Biochemist: The target is an RNase H type-1 domain-containing protein from Acidobacteriota, possibly just one domain of it: MIVAYIDGGARGNPGPAGYGVRIEAADGTLLDELHGGIGIATNNVAEYNGLLAALQWAIDRGERDVHIRADSELLVKQMRGEYKVKNPGLQALCARARLLVMQLDRVVFEHVRREFNKEADRLSNLGMDEAEAAVRSGVPRATD

The starting design is a 75-residue minibinder: QRPLRPNEARIELRINDKVREFIVERKELFQVVDRVVELFKERGIEDYETRIERDGKKLILRGGDLRPEIILLSQ

Co-folded model of the target and the binder:
């Protein structure tokens, strides 16, 4: 069993967006930390990208029992089937996440308060920094 | 015809009465979902639901008059 803390955010909504994932063993031992920029997106899209990264990490490592912790109540309730996903962009991400869940033996979704998700938040800011840097370095053309 | 490699999965995609089978790398399985999402877009279906059935081995996407099914046959 592993525990994955996920977060995502954007600077602007939409804006430069990124995700963060902190992965621990059941006893709290750090196993890995993930982050990445995802271009221009909303906060909710960024959070789902964090979920996808965590689930894919577990599959790639042969982990079969995954506990997801997120400070997004919406994401947790949507993945538990308690809330309908109405946004078309989120519908696609939710469908992808469910396909990854199908490959695992057990996935548990838990909402945690923001103060208990600080490391995933920090990592998501690194992801947002990457997205901002990519926007600024990607193709300022000398069109003048 | 060949055995699955450890990182592969066999998937069945059902759309209406058409059935197709795929062997894909597990890290690329979301592309099967993406194909169904593109079908919905092509048909102008903007709202759809997903759920998992049959011991967690079937993903159903329901939108408009379509009800595609993605079945994880083996992995």
């Amino acid at each position: 069993m592993i525990v994955a803390y996920i977060d995502g955010g954007a600077r602007g909504n939409p804006g430069p967006a990124g995700y963060g994932v902190r992965i621990e063993a059941a006893d709290g031992t750090l196993l890995d930390e993930l982050h990445g920029g995802i271009g221009i997106a909303t906060n909710n899209v960024a959070e789902y990208n964090g979920l996808l990264a965590a689930l894919q990490w577990a599959i790639d490592r042969g982990e079969r029992d995954v506990h997801i912790r997120a400070d997004s109540e919406l994401l947790v309730k949507q993945m538990r089937g308690e809330y309908k996903v109405k946004n078309p962009g989120l519908q696609a991400l939710c469908a992808r996440a469910r396909l990854l869940v199908m490959q695992l033996d057990r996935v548990v979704f838990e909402h945690v308060r923001r103060e208990f998700n600080k490391e995933a938040d920090r990592l998501s800011n690194l992801g947002m920094d990457e997205a901002e840097a990519a926007v600024r370095s990607g193709v300022p053309r000398a069109t003048d | 015809q060949r055995p699955l490699r450890p990182n592969e999965a066999r998937i069945e995609l059902r759309i209406n009465d058409k059935v197709r089978e795929f062997i894909v790398e597990r890290k690329e399985l979301f592309q099967v979902v993406d194909r169904v999402v593109e079908l919905f877009k092509e048909r102008g279906i903007e709202d759809y639901e997903t759920r998992i059935e049959r011991d967690g081995k079937k993903l159903i996407l329901r939108g408009g008059d379509l009800r595609p099914e993605i079945i994880l046959l083996s992995q």

Where do they meet?

Structural biologist: Mainly along a target helix running through Gln91, Ala95, Arg96, Arg98, Leu99 and Met102, with Lys84 in a nearby loop. The binder covers this mixed polar and hydrophobic surface with its first helix, a loop and several strands. All structures and binding effects here are predictions; none of these binders has been made or assayed.

Biochemist: What happens with binder lysine 58 to glutamate and leucine 59 to isoleucine?

Structural biologist: The variant ranks far worse than the start, our working design until something outranks it. Leu59 lies against target Arg98, Leu99 and Met102, while Lys58 grazes Met102. Afterward, the binder cannot be placed reliably. Altered branching may spoil the packing, but either replacement could be responsible.

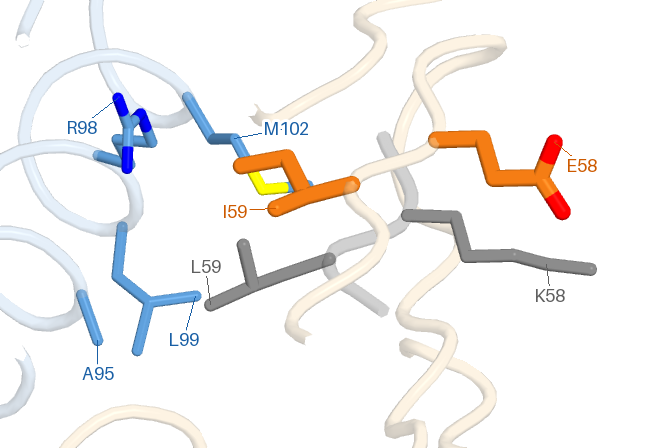
Leucine 59 to isoleucine and lysine 58 to glutamate, old side chains gray and new orange, with target Arg98, Leu99 and Met102 in blue. The close-ups each come from a single predicted structure, whose polar contacts are dashed; only those that persist from model to model count as bonds in the text.

Biochemist: And phenylalanine 30 to glutamate with aspartate 34 to asparagine?

Structural biologist: A large predicted loss. Originally, Phe30 rests on target Arg96 and Asp34 forms a salt bridge with it. In a changed pose, Glu30 takes over that bridge and touches target Leu99 and Leu100, while neutral Asn34 disengages. Relocating the charge apparently cannot substitute for the original pairing.

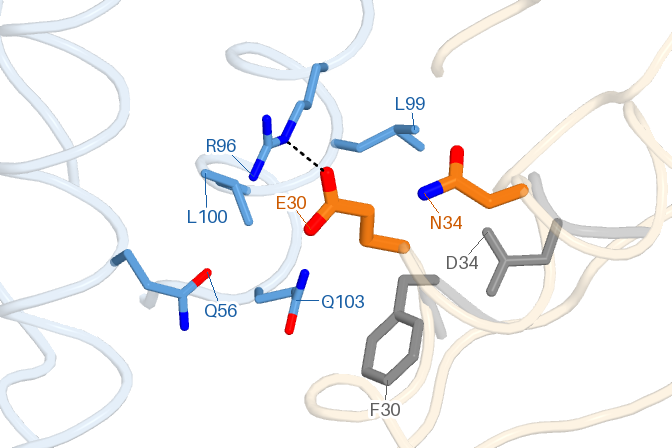
Phenylalanine 30 to glutamate and aspartate 34 to asparagine near target Arg96, with the old binder overlaid on the new pose.

Biochemist: What about threonine 50 to leucine?

Structural biologist: It ranks worse. Thr50 touches target Ala95 and hydrogen-bonds to Arg98. Leucine keeps no steady contact and the binder shifts, suggesting that a larger side chain without a hydroxyl fits poorly.

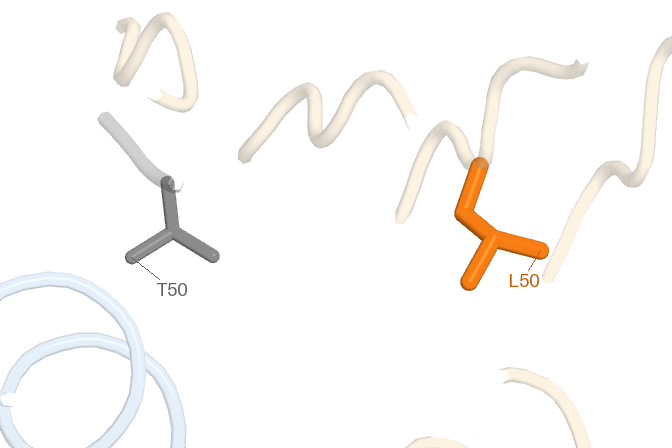
Threonine 50 to leucine, with the old binder overlaid on the new pose.

Biochemist: Leucine 72 to isoleucine?

Structural biologist: That is expected to reduce affinity sharply. Leu72 reaches from a strand to target Met102; with isoleucine, no dependable binding arrangement emerges. Both are hydrophobic, so shape probably matters.

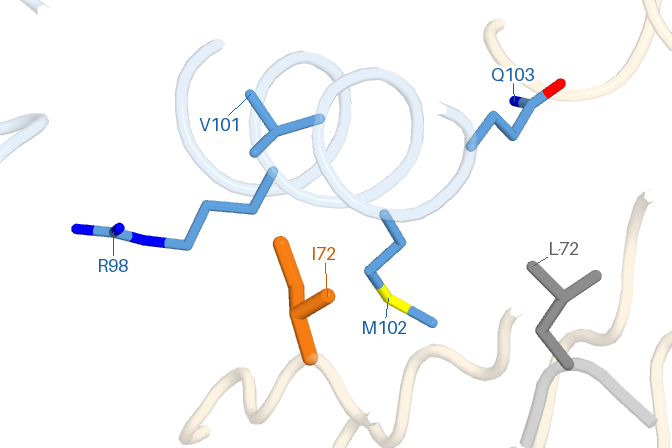
Leucine 72 to isoleucine, superimposed on the earlier pose near target Met102.

Biochemist: How do leucine 29 to glutamine and lysine 57 to arginine fare?

Structural biologist: Together they rank far worse, leaving the pose uncertain. Helical Leu29 originally meets target Leu99 and Gln103, while loop residue Lys57 brushes Met102. Making a hydrophobic contact polar could be costly, though the effects are not separated.

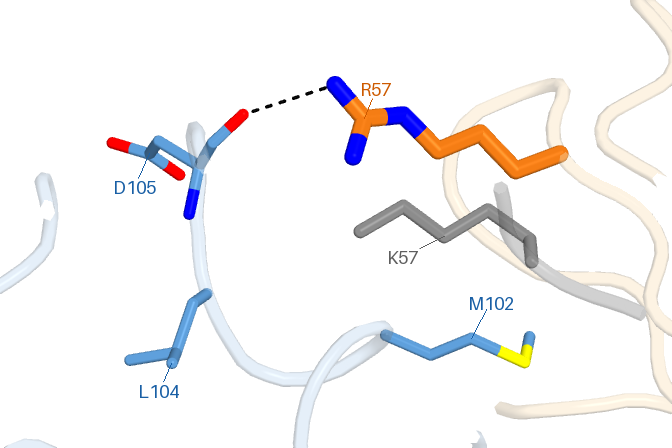
Lysine 57 to arginine near target Met102, Leu104 and Asp105.

Biochemist: And glutamine 75 to tyrosine, at the binder's end?

Structural biologist: The predicted loss is large, with no trustworthy placement. Gln75 only skims target Arg64 and Gln103, so its contacts do not explain this.

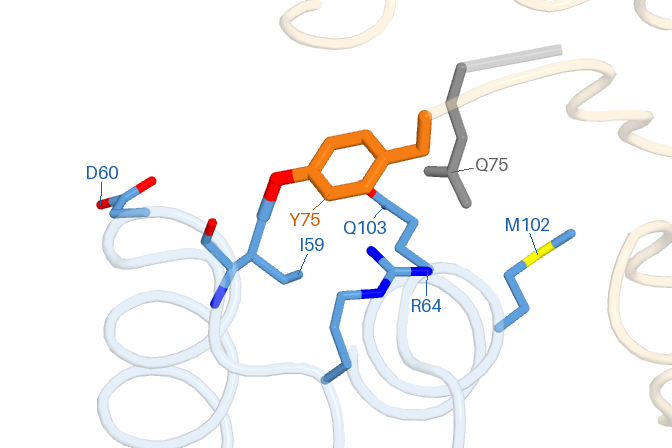
Glutamine 75 to tyrosine near target Arg64 and Gln103.

Biochemist: Leucine 61 to arginine?

Structural biologist: It ranks far worse, and the binding geometry is unresolved. Leu61, on a strand, scarcely reaches target Ala95. A long, charged side chain might disturb the binder's own packing.

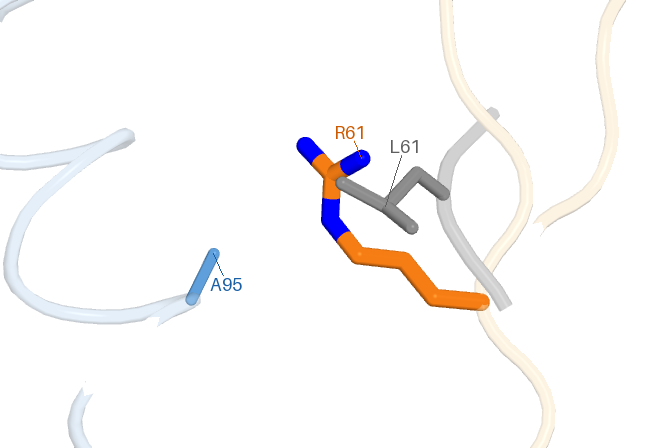
Leucine 61 to arginine, superimposed on the earlier pose near target Ala95.

Biochemist: What does tyrosine 48 to phenylalanine do?

Structural biologist: It brings a predicted gain and becomes the working design. This loop residue keeps its packing and backbone hydrogen bond with target Gln91, but trades a hydrogen bond to Ala92's backbone for packing against that alanine, which may suit a nonpolar ring. Binder Val33 gains contact with target Arg96, although binder Asp47 loses its salt bridge to target Lys84.

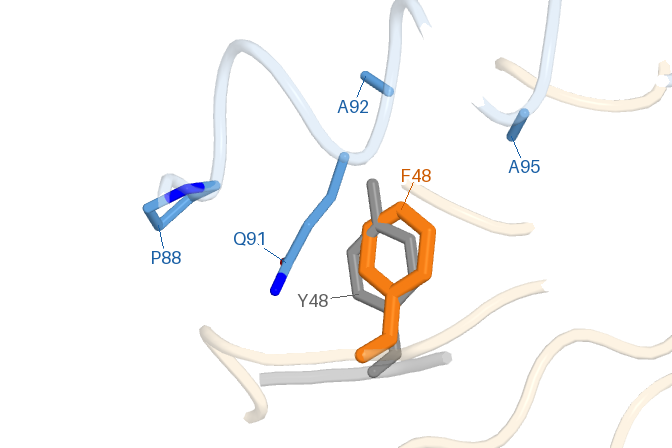
Tyrosine 48 to phenylalanine beside target Gln91 and Ala92.

Biochemist: Lysine 27 to histidine with aspartate 47 to leucine?

Structural biologist: The pair ranks worse. Position 27 loses its faint contact with target Gln56 and Asp60. Asp47 hydrogen-bonds to target Gln91; Leu47 instead uses its backbone and packs there, while binder Phe48 loses its hold on Gln91. That exchange may outweigh contacts gained elsewhere, but neither replacement is isolated.

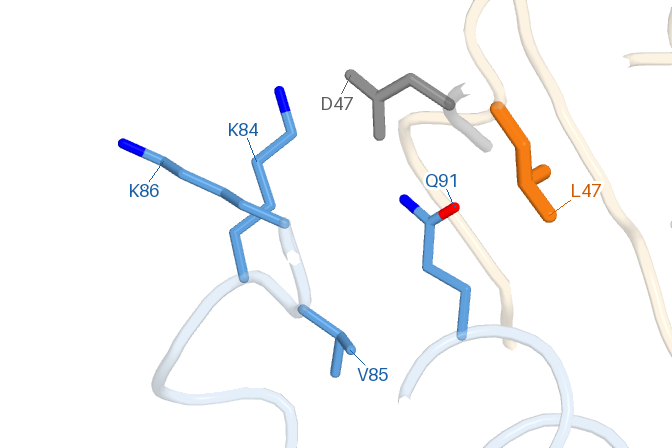
Aspartate 47 to leucine near target Lys84 and Gln91.

Biochemist: And arginine 51 to glutamate?

Structural biologist: A large predicted loss, without a reliable pose. This strand arginine has no lasting target contact, so the interface offers no direct explanation.

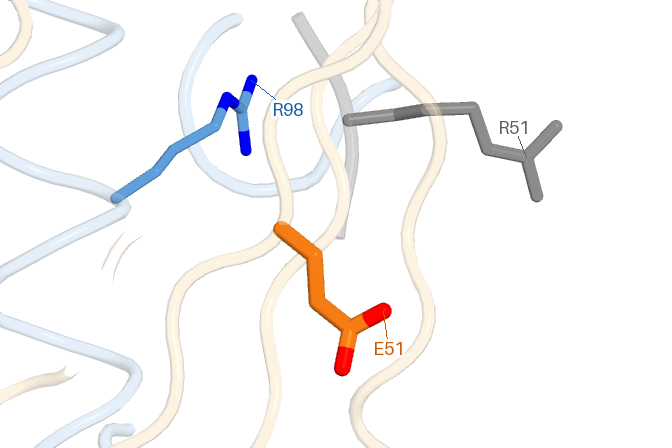
Arginine 51 to glutamate, superimposed on the earlier pose near target Arg98.

Biochemist: What about threonine 50 to serine?

Structural biologist: It is expected to enhance affinity and is carried forward. Serine keeps the contact with target Ala95 and the hydrogen bond to Arg98, adding a backbone hydrogen bond to that arginine. Dropping a methyl may let the strand settle closer, consistent with bulkier leucine ranking worse.

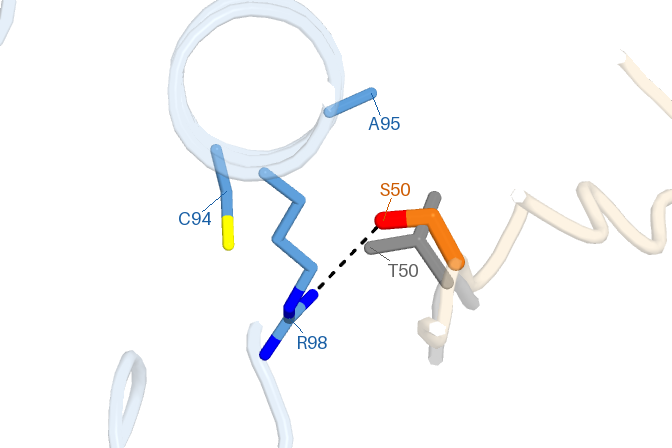
Threonine 50 to serine beside target Ala95 and Arg98.

Biochemist: Lysine 41 to histidine with proline 68 to alanine?

Structural biologist: This variant ranks better, and both replacements join the working design. Unlike Lys41, His41 engages the target from the helix, resting on Pro88 and hydrogen-bonding to Gln91. Binder Glu46 gains a backbone hydrogen bond to Gln91 as binder Asp47 and Phe48 lose their bonds to it. Position 68 has no steady target contact either way, but removing a strand proline could also help.

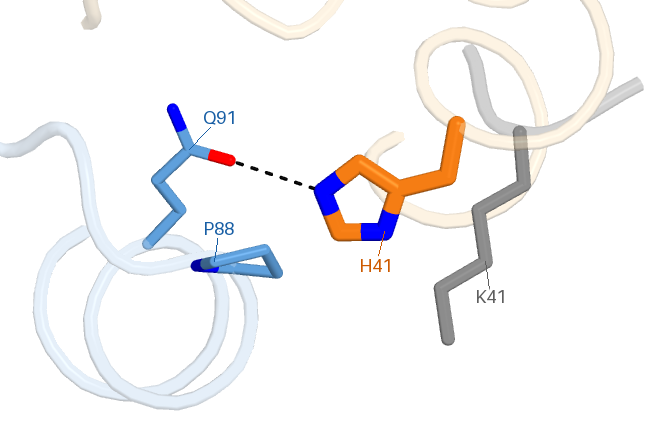
Lysine 41 to histidine near target Pro88 and Gln91, with the old binder overlaid on the new pose.

Biochemist: How does glutamate 46 to lysine fare?

Structural biologist: It ranks far worse. Lys46 merely grazes target Pro88 and Gln91, the backbone bond disappears, and binder His41 loses its contacts. Charge reversal may rearrange the loop, which would explain how a side chain affects a backbone bond.

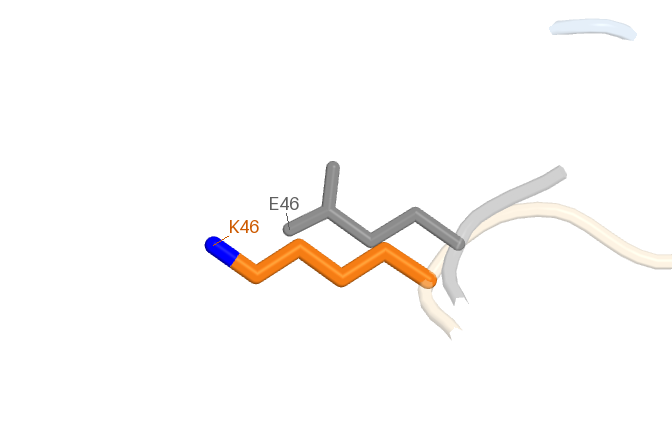
Glutamate 46 to lysine, with the old binder overlaid on the new pose.

Biochemist: Aspartate 34 to isoleucine?

Structural biologist: That is expected to reduce affinity. The salt bridge with target Arg96 gives way to simple packing, suggesting that this arginine prefers an opposite charge.

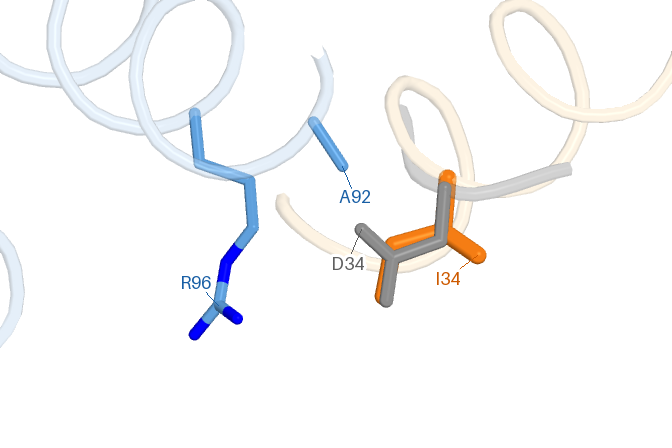
Aspartate 34 to isoleucine beside target Ala92 and Arg96.

Biochemist: And lysine 57 to tryptophan?

Structural biologist: The ranking is essentially unchanged, so lysine stays. Tryptophan lies against target Met102 and Gln103, where lysine only brushes Met102. Extra contact need not mean a predicted gain.

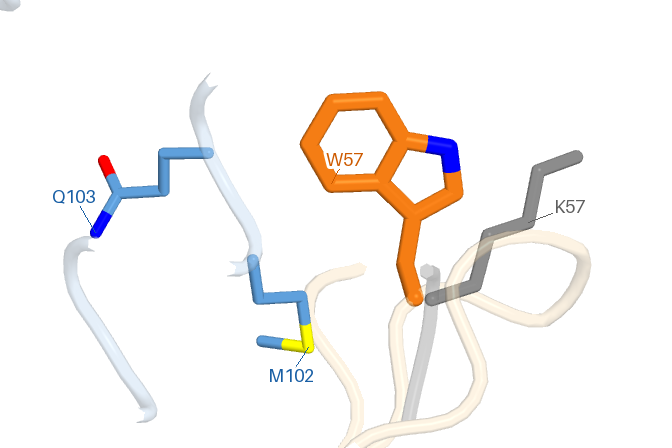
Lysine 57 to tryptophan beside target Met102 and Gln103.

Biochemist: What about returning phenylalanine 48 to tyrosine?

Structural biologist: A predicted loss. The ring still meets target Gln91 and the backbone bond returns, but binder His41 loses its hydrogen bond to Gln91. The hydroxyl seems unfavorable in both backgrounds.

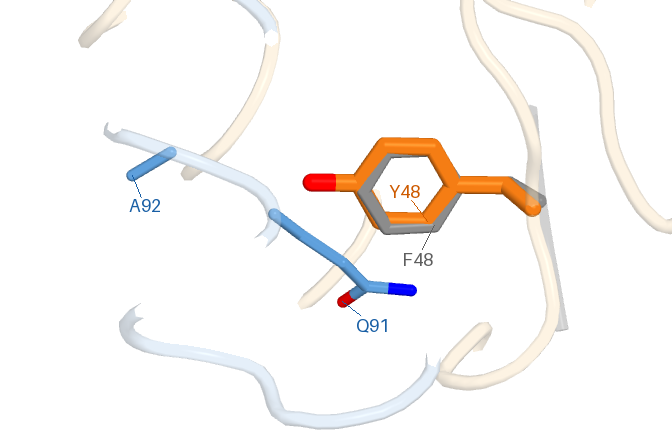
Phenylalanine 48 to tyrosine beside target Gln91 and Ala92.

Biochemist: Lysine 58 to tyrosine?

Structural biologist: It ranks about level and is not kept. Either side chain hardly reaches target Met102, which may explain the indifference.

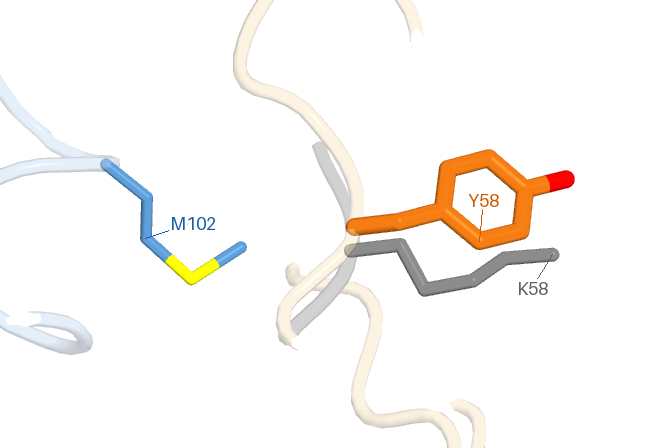
Lysine 58 to tyrosine near target Met102.

Biochemist: Which design ranks best overall?

Structural biologist: The one carrying histidine 41, phenylalanine 48, serine 50 and alanine 68, which ranks far better than the start and has a confidently predicted interface: QRPLRPNEARIELRINDKVREFIVERKELFQVVDRVVELFHERGIEDFESRIERDGKKLILRGGDLRAEIILLSQ

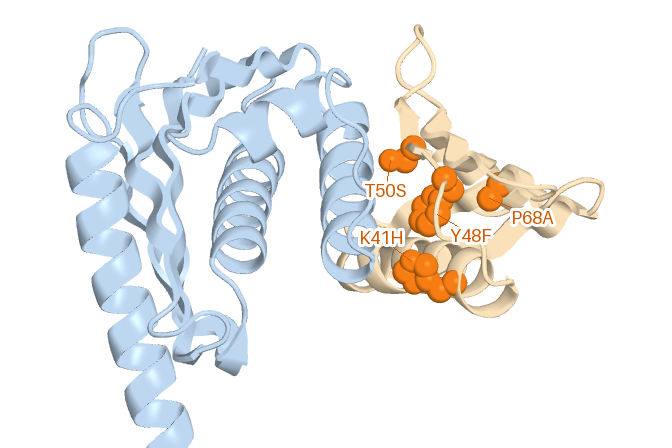
The final complex, target pale blue and binder pale orange, with side chains that differ from the start as orange spheres.

Biochemist: So what does this target want from a binder?

Structural biologist: The predictions favor hydrophobic cover over target Leu99 and Met102, supplied by binder Phe30, Val33, Ile52, Leu59 and Leu72. Around that patch, they favor acidic Asp34 facing target Arg96, and small, hydroxyl-bearing Ser50 facing target Arg98. Near target Gln91, they prefer phenylalanine at 48 and glutamate at 46, along with His41, whose predicted gain is shared with Ala68. Binder Asp47 pairs with target Lys84.

They argue against bulk at binder position 50, removing the charge at 34, isoleucine at 72, arginine at 61, tyrosine at 75 and charge reversal at 46 or 51. Even positions with little target contact cannot be assumed free to change.